Scientist: The target is an RES domain-containing protein from Stenotrophomonas: MDEVDEYAHLWDGSDPGWTLNHTRWHSAELALVFAASGPSIKEIVALRSALPTYAARSAAEILSALRGCERVALGTHPAFEARGIADRCRGVGLAVEWVARDVSRYVLSNNVAGSWLIIEDDELARSVYDRAMREGIRVVHTDA

The starting minibinder is: SPIPDSFTSAEEFVEALKKAKSKAEEIAAYKVYKKSVKEGKVKTRAISKEDFMIYFNFYFFIN

In silico complex, binder last:
Amino acid sequence: MDEVDEYAHLWDGSDPGWTLNHTRWHSAELALVFAASGPSIKEIVALRSALPTYAARSAAEILSALRGCERVALGTHPAFEARGIADRCRGVGLAVEWVARDVSRYVLSNNVAGSWLIIEDDELARSVYDRAMREGIRVVHTDA
Amino acid sequence: SPIPDSFTSAEEFVEALKKAKSKAEEIAAYKVYKKSVKEGKVKTRAISKEDFMIYFNFYFFIN
């Protein structure tokens, strides 16, 4: 009657191929860096050309919003996407700060079936992972 | 495309994400999905790697 027992197929040999992955997702927090007074006129033009958020706004609106801002957050993105954003911004003369924000999570996968299992209840998921490890499920570390 | 009253699996939610034509539709589907999970209606089932990555990317980077 334990809800964890419904997951016995992960470790009991009846459904071969299950692995518990400790998966690391590579991400980065990006920011634009300006002088203490904020972006120059050239940098405002660059903002409008590189970033959709700014493309629809006038130079005067951007100047007013960013006056005195030496750092403007661009958010956290998967590393591949972050590289594209950083390259685009640097390509038009903007200074970009990159801070790695990798995230790790346990993921159940079946390499025979080519499928993944999501357990939405965090307490149940932890109990299932702990039980699977006690029963000898293969544990691997992967990068996503 | 209409969003169902509830979801019974992560796969159904991912299919709704694939069909969404706007961020607003994605968010609406997500709200229904979260409610369905909270109400115990979501049955855990294995999903493909592609669907898992769509789920993870949406869930993890929605802010």

Colleague: All structures and binding effects here are predictions from scoring modelled interfaces, not measurements.

Scientist: What does mutating the binder's valine 37 to isoleucine do?

Colleague: The modelled interaction is essentially unchanged. Either side chain rests against the target's Glu120 from helix 2, so the extra methyl seems to add little. Valine stays.

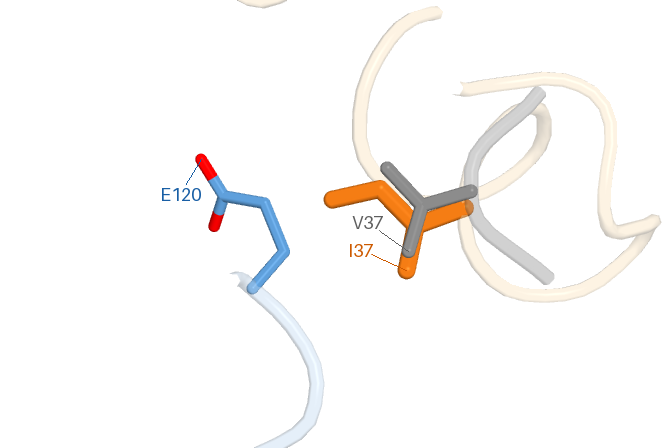
Valine 37 to isoleucine beside Glu120, with the old side chain gray, the new one orange and target residues blue. In every panel, a dashed line is a polar contact in that particular model; the text follows the consensus of the predictions, so the two can differ.

Scientist: How about alanine 46 to valine, isoleucine 47 to valine, phenylalanine 52 to tyrosine and tyrosine 55 to arginine?

Colleague: That candidate is a poorer predicted binder, with no reliable placement. In the parent, binder residues 47, 52 and 55 all touch the target's Ile118, but no single mutation can be blamed.

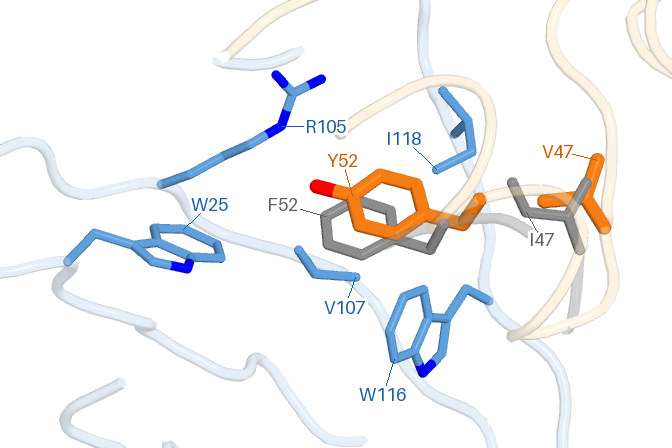
Phenylalanine 52 to tyrosine and isoleucine 47 to valine, near target Val107, Trp116 and Ile118.

Scientist: And arginine 45 to tyrosine?

Colleague: It underperforms in silico and cannot be docked with confidence. This loop arginine only grazes the target's Trp116 and Leu117, so its contacts don't explain the loss.

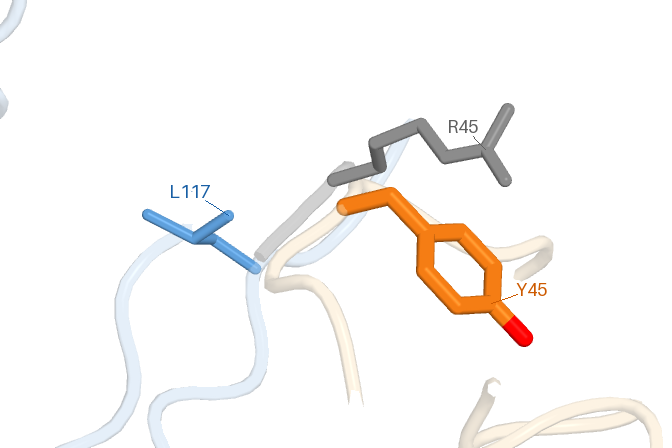
Arginine 45 to tyrosine, near target Leu117.

Scientist: What about phenylalanine 60 to valine?

Colleague: It scores about level with the parent, which stays. Valine keeps helix 3 against the target's Val103 and also meets Trp25, so a ring seems dispensable here.

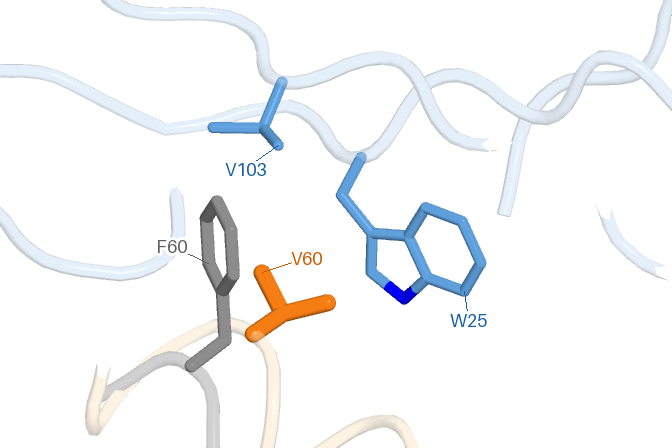
Phenylalanine 60 to valine, with target Trp25 and Val103.

Scientist: Suppose we combine arginine 45 to lysine, tyrosine 55 to tryptophan, phenylalanine 60 to arginine and phenylalanine 61 to valine.

Colleague: The modelled interaction gets stronger, and this becomes the parent. The binder's larger Trp55 keeps the Ile118 contact and Glu120 hydrogen bond while reaching the target's Trp25. Arg60 trades Val103 for Trp25 and Pro78, and hydrogen-bonds to the target backbone at His26 and Ala144. Val61 gives up the target's Ser27, and Lys45 remains peripheral. The credit belongs to the set.

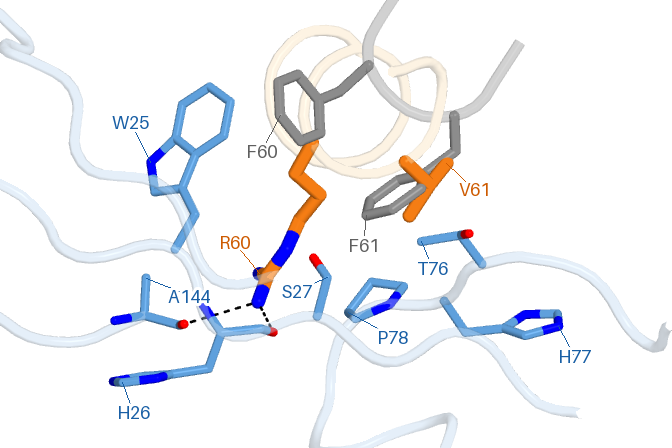
Phenylalanine 60 to arginine and phenylalanine 61 to valine, near target Trp25, His26, Pro78 and Ala144.

Scientist: Now lysine 34 to arginine, threonine 44 to lysine, phenylalanine 52 to leucine and phenylalanine 56 to isoleucine?

Colleague: That is far inferior by the score, with no dependable pose. It removes the threonine that hydrogen-bonds to the target's Tyr7, along with helix 3 rings lying against Trp116 and Trp25. Any of these losses could matter.

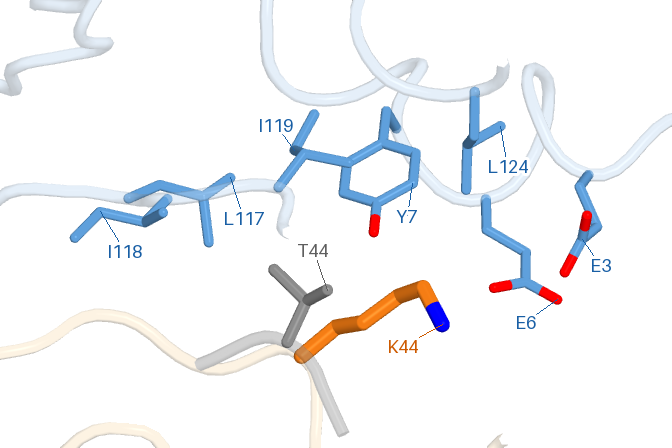
Threonine 44 to lysine, near target Tyr7 and Leu117.

Scientist: What happens with alanine 46 to tyrosine?

Colleague: The modelled interaction gets weaker. Where alanine hardly touched the target, tyrosine hydrogen-bonds to His9 and leans on Trp18 and Leu117. But the binder's Thr44 loses Tyr7 and Leu117, even as Lys45 gains hydrogen bonds. The bulky ring may rearrange the loop at a net cost.

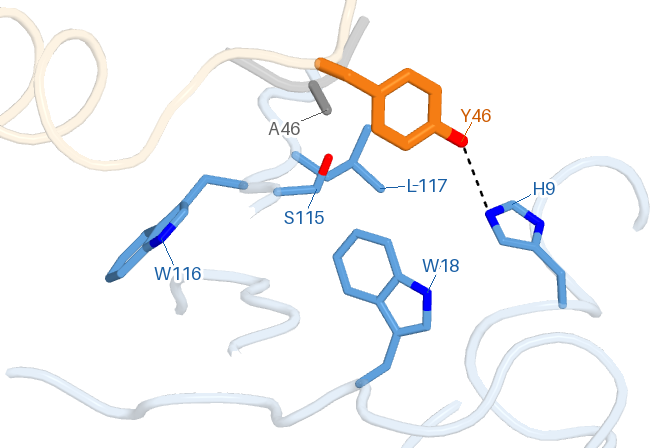
Alanine 46 to tyrosine, with target His9, Trp18 and Leu117.

Scientist: And phenylalanine 52 to histidine?

Colleague: It is a poorer predicted binder, and its position is uncertain. Phenylalanine sits against the target's Val107, Trp116 and Ile118, a hydrophobic patch that a smaller, more polar ring probably covers less well.

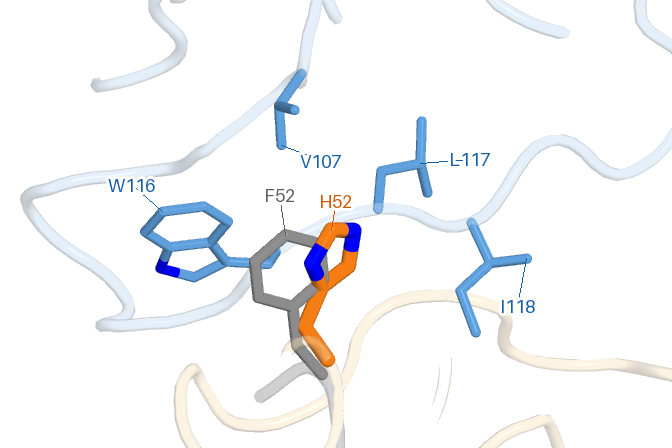
Phenylalanine 52 to histidine, by target Val107, Trp116 and Ile118.

Scientist: What about phenylalanine 52 to glutamate?

Colleague: It underperforms badly in silico, again without a trustworthy pose. Burying a carboxylate against that patch would strip away its water with no compensating charge, which may explain why it fares worse than histidine.

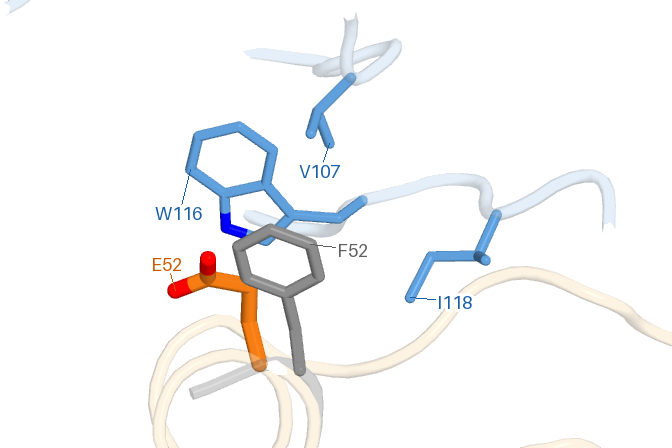
Phenylalanine 52 to glutamate, by target Val107, Trp116 and Ile118.

Scientist: How does threonine 44 to glutamate fare?

Colleague: The candidate is inferior by the score and finds no settled placement. The parent's threonine hydrogen-bonds to the target's Tyr7 and touches Leu117. A longer, charged side chain may fit poorly there, especially near the target's acidic Glu120.

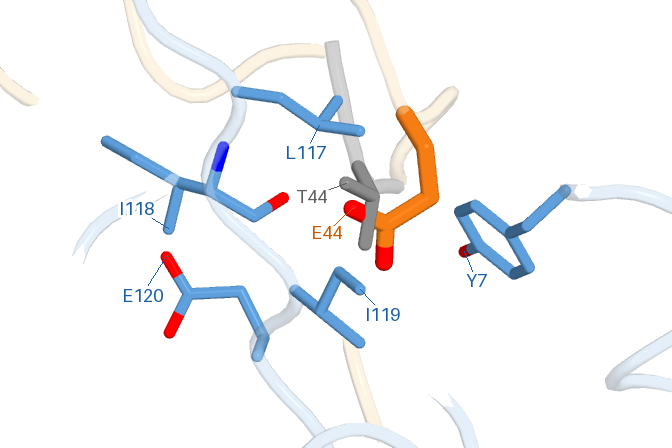
Threonine 44 to glutamate, near target Tyr7, Leu117 and Glu120.

Scientist: And phenylalanine 52 to tyrosine alone?

Colleague: The modelled interaction gets much stronger, making this the parent. Tyrosine keeps the target's Val107, Trp116 and Ile118 and adds Leu117, and the binder shifts. Its Tyr30 now hydrogen-bonds to the Glu120 backbone, Lys34 meets Glu120, and Lys45 takes over the Tyr7 hydrogen bond from Thr44, while Tyr33 loses its bond to Glu120. The new hydroxyl shows no hydrogen bond to the target, so the gain may come from this repositioning. The same mutation was in an earlier losing combination, which hid its value.

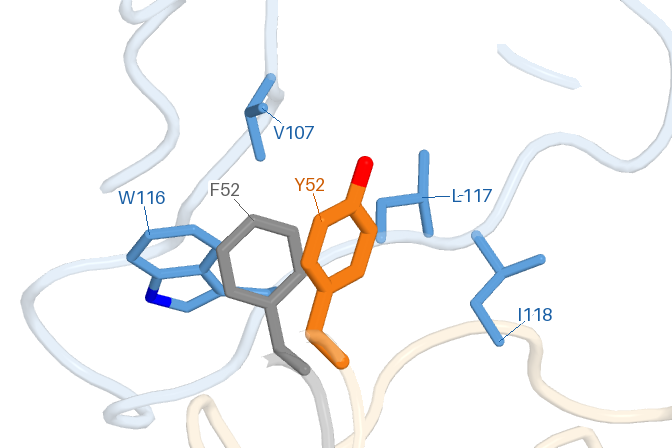
Phenylalanine 52 to tyrosine, with target Val107, Trp116, Leu117 and Ile118.

Scientist: Take alanine 46 to glycine, serine 48 to glutamate, lysine 49 to leucine and tyrosine 52 to phenylalanine.

Colleague: That is a much poorer predicted binder, with no convincing pose. Undoing Tyr52 is the obvious suspect, though glycine could also loosen the loop running beside the target's Trp116.

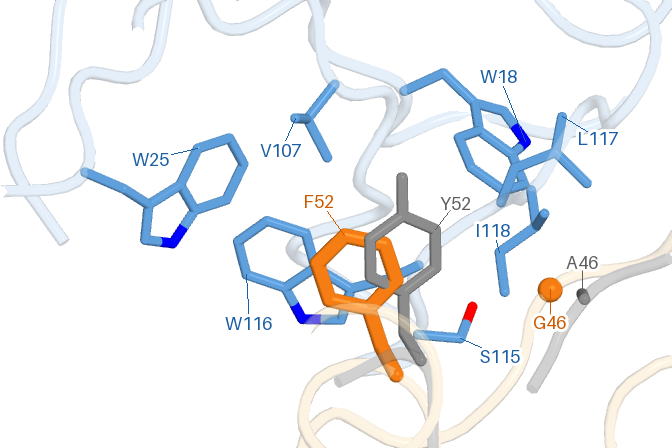
Tyrosine 52 to phenylalanine and alanine 46 to glycine, near target Trp116, Leu117 and Ile118.

Scientist: What about tyrosine 30 to arginine, lysine 45 to tyrosine, alanine 46 to isoleucine and isoleucine 47 to leucine?

Colleague: The modelled interaction gets far weaker, and the binder cannot be placed reliably. In this parent, Lys45 bonds to the target's Tyr7, pairs backbones with Ile118 and forms a salt bridge with Glu120. Tyrosine cannot supply that charge, although the other mutations may hurt too.

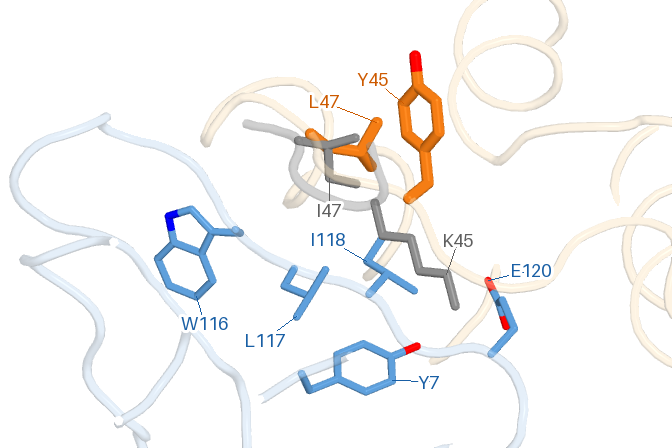
Lysine 45 to tyrosine and isoleucine 47 to leucine, near target Tyr7, Trp116, Ile118 and Glu120.

Scientist: And lysine 45 to arginine, tyrosine 52 to phenylalanine, tryptophan 55 to tyrosine and arginine 60 to phenylalanine?

Colleague: It is far inferior by the score. These restore starting residues, and old hydrogen bonds return, from the binder's Tyr33 to Glu120 and Thr44 to Tyr7. But Arg45 only skims the target, Phe52 misses Leu117, and Tyr30 and Tyr59 lose their bonds to the target's Glu120 and Asp122. The predictions evidently prefer the shifted arrangement.

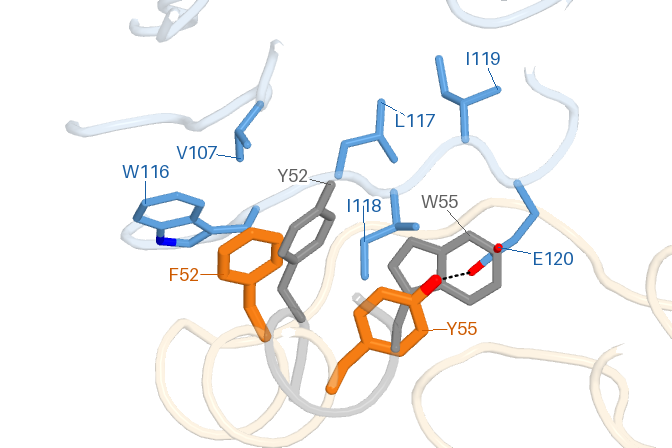
Tyrosine 52 to phenylalanine and tryptophan 55 to tyrosine, with target Trp116, Leu117, Ile118 and Glu120.

Scientist: Consider valine 37 to threonine, lysine 45 to tyrosine, alanine 46 to glycine and tyrosine 59 to glutamine.

Colleague: The candidate underperforms heavily in silico, and the pose moves. Thr37 still touches the target's Glu120, and Gly46 pairs backbones with Trp116. However, Tyr45 keeps only Leu117, Gln59 lets go of Asp122, and the binder's Tyr52 loses Leu117. Keeping Tyr52 is apparently not enough.

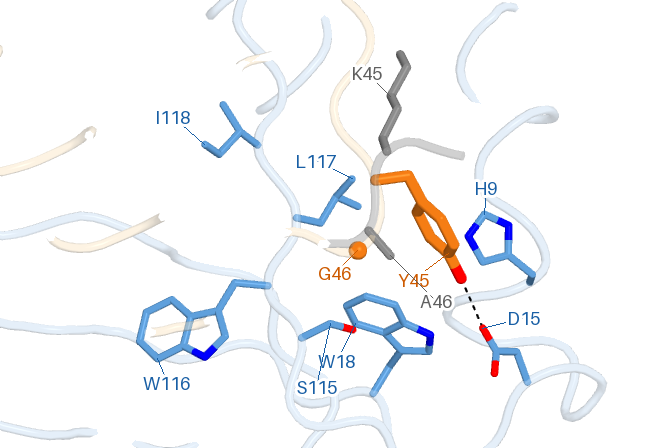
Lysine 45 to tyrosine and alanine 46 to glycine, near target Trp116, Leu117 and Ile118.

Scientist: How about isoleucine 47 to valine alone?

Colleague: It is a better predicted binder and becomes the parent. Valine retains the backbone hydrogen bond to the target's Trp116 and the contact with Ile118, which the binder's Ala10 now reaches too. The shorter side chain may let helix 1 settle closer.

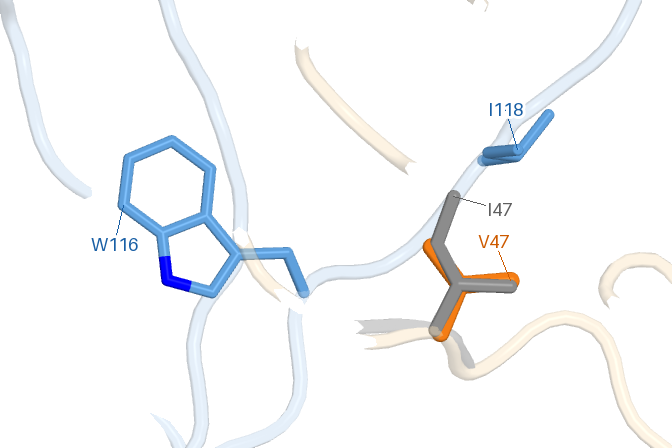
Isoleucine 47 to valine, with target Trp116 and Ile118.

Scientist: And valine 37 to asparagine?

Colleague: The modelled interaction gets weaker, although asparagine hydrogen-bonds to the target's Glu120. Valine and isoleucine both give nonpolar contact there, which may be worth more than a bond that competes with water.

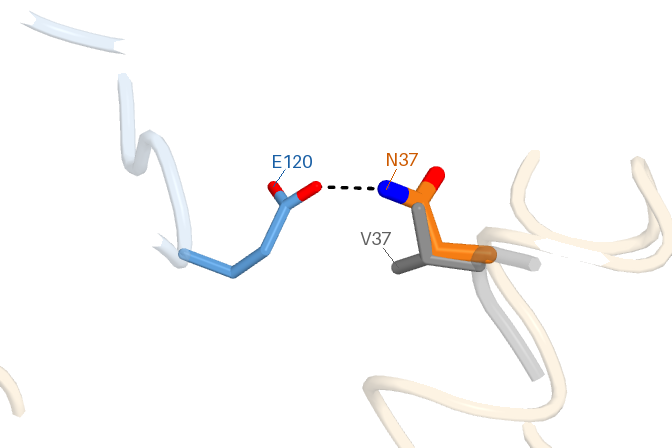
Valine 37 to asparagine, beside target Glu120.

Scientist: What does lysine 49 to leucine do?

Colleague: The score hardly moves, so lysine stays. Both lie against the target's Trp116 from helix 3, suggesting that the hydrocarbon chain matters more than the charge.

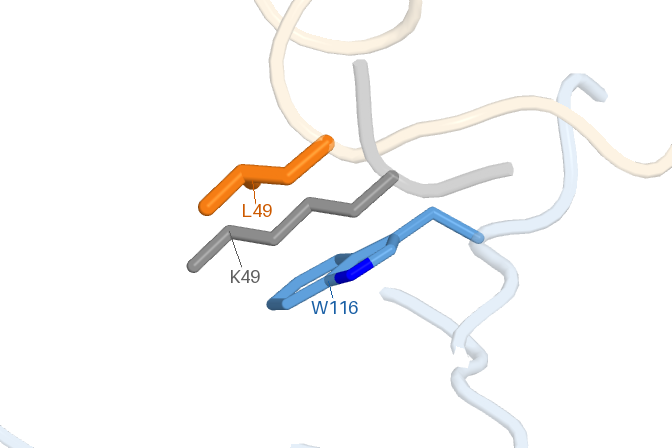
Lysine 49 to leucine, against target Trp116.

Scientist: And threonine 8 to lysine, lysine 31 to asparagine, lysine 49 to leucine and tryptophan 55 to tyrosine?

Colleague: That is a far poorer predicted binder, with an unresolved pose. Leu49 was neutral alone, and binder positions 8 and 31 make no lasting target contact. Suspicion falls on losing Trp55's broad ring against the target's Ile118 and Glu120, but that mutation isn't isolated.

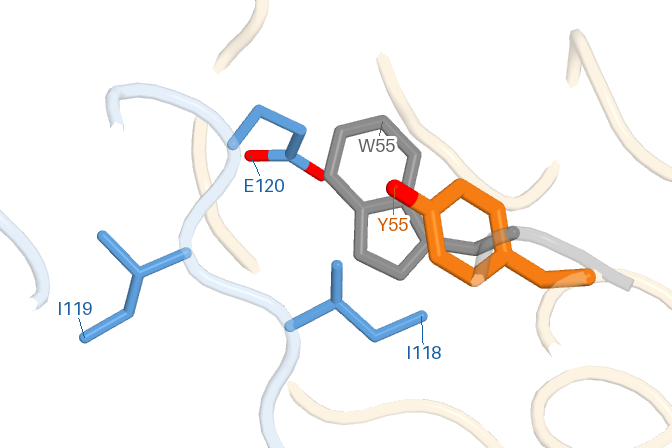
Tryptophan 55 to tyrosine, near target Ile118, Ile119 and Glu120.

Scientist: Which design comes out best overall?

Colleague: The one carrying Lys45, Val47, Tyr52, Trp55, Arg60 and Val61. It has a confidently modelled interface and far outperforms the start in silico: SPIPDSFTSAEEFVEALKKAKSKAEEIAAYKVYKKSVKEGKVKTKAVSKEDYMIWFNFYRVIN

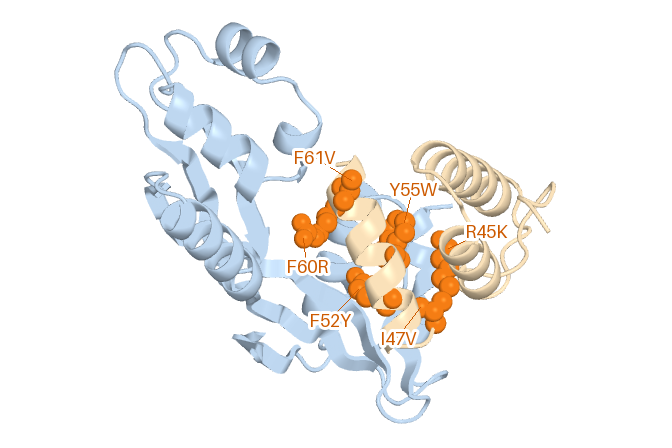
The final complex, with the target pale blue, the binder pale orange and side chains that differ from the start as orange spheres.

Scientist: So what does this target want from a binder?

Colleague: The predictions favor gripping the target's stretch from Trp116 to Asp122. The binder's loop pairs backbones with it through a compact Val47 and through Lys45, whose side chain also engages Tyr7 and Glu120. Helix 3 covers the hydrophobic patch with tyrosine at 52, supported by tryptophan at 55 and lysine or leucine at 49, while Phe56 meets the target's Arg105 and Tyr59 bonds to the Asp122 backbone. Helix 2 surrounds Glu120 with Tyr30, Tyr33, Lys34 and a nonpolar residue at 37. Binder positions 60 and 61 end up without steady contacts.

The predictions disfavor histidine or glutamate at 52, glutamate at 44, tyrosine at 45 or 46, and asparagine at 37. They reward a new hydrogen bond only when the surrounding fit appears to hold.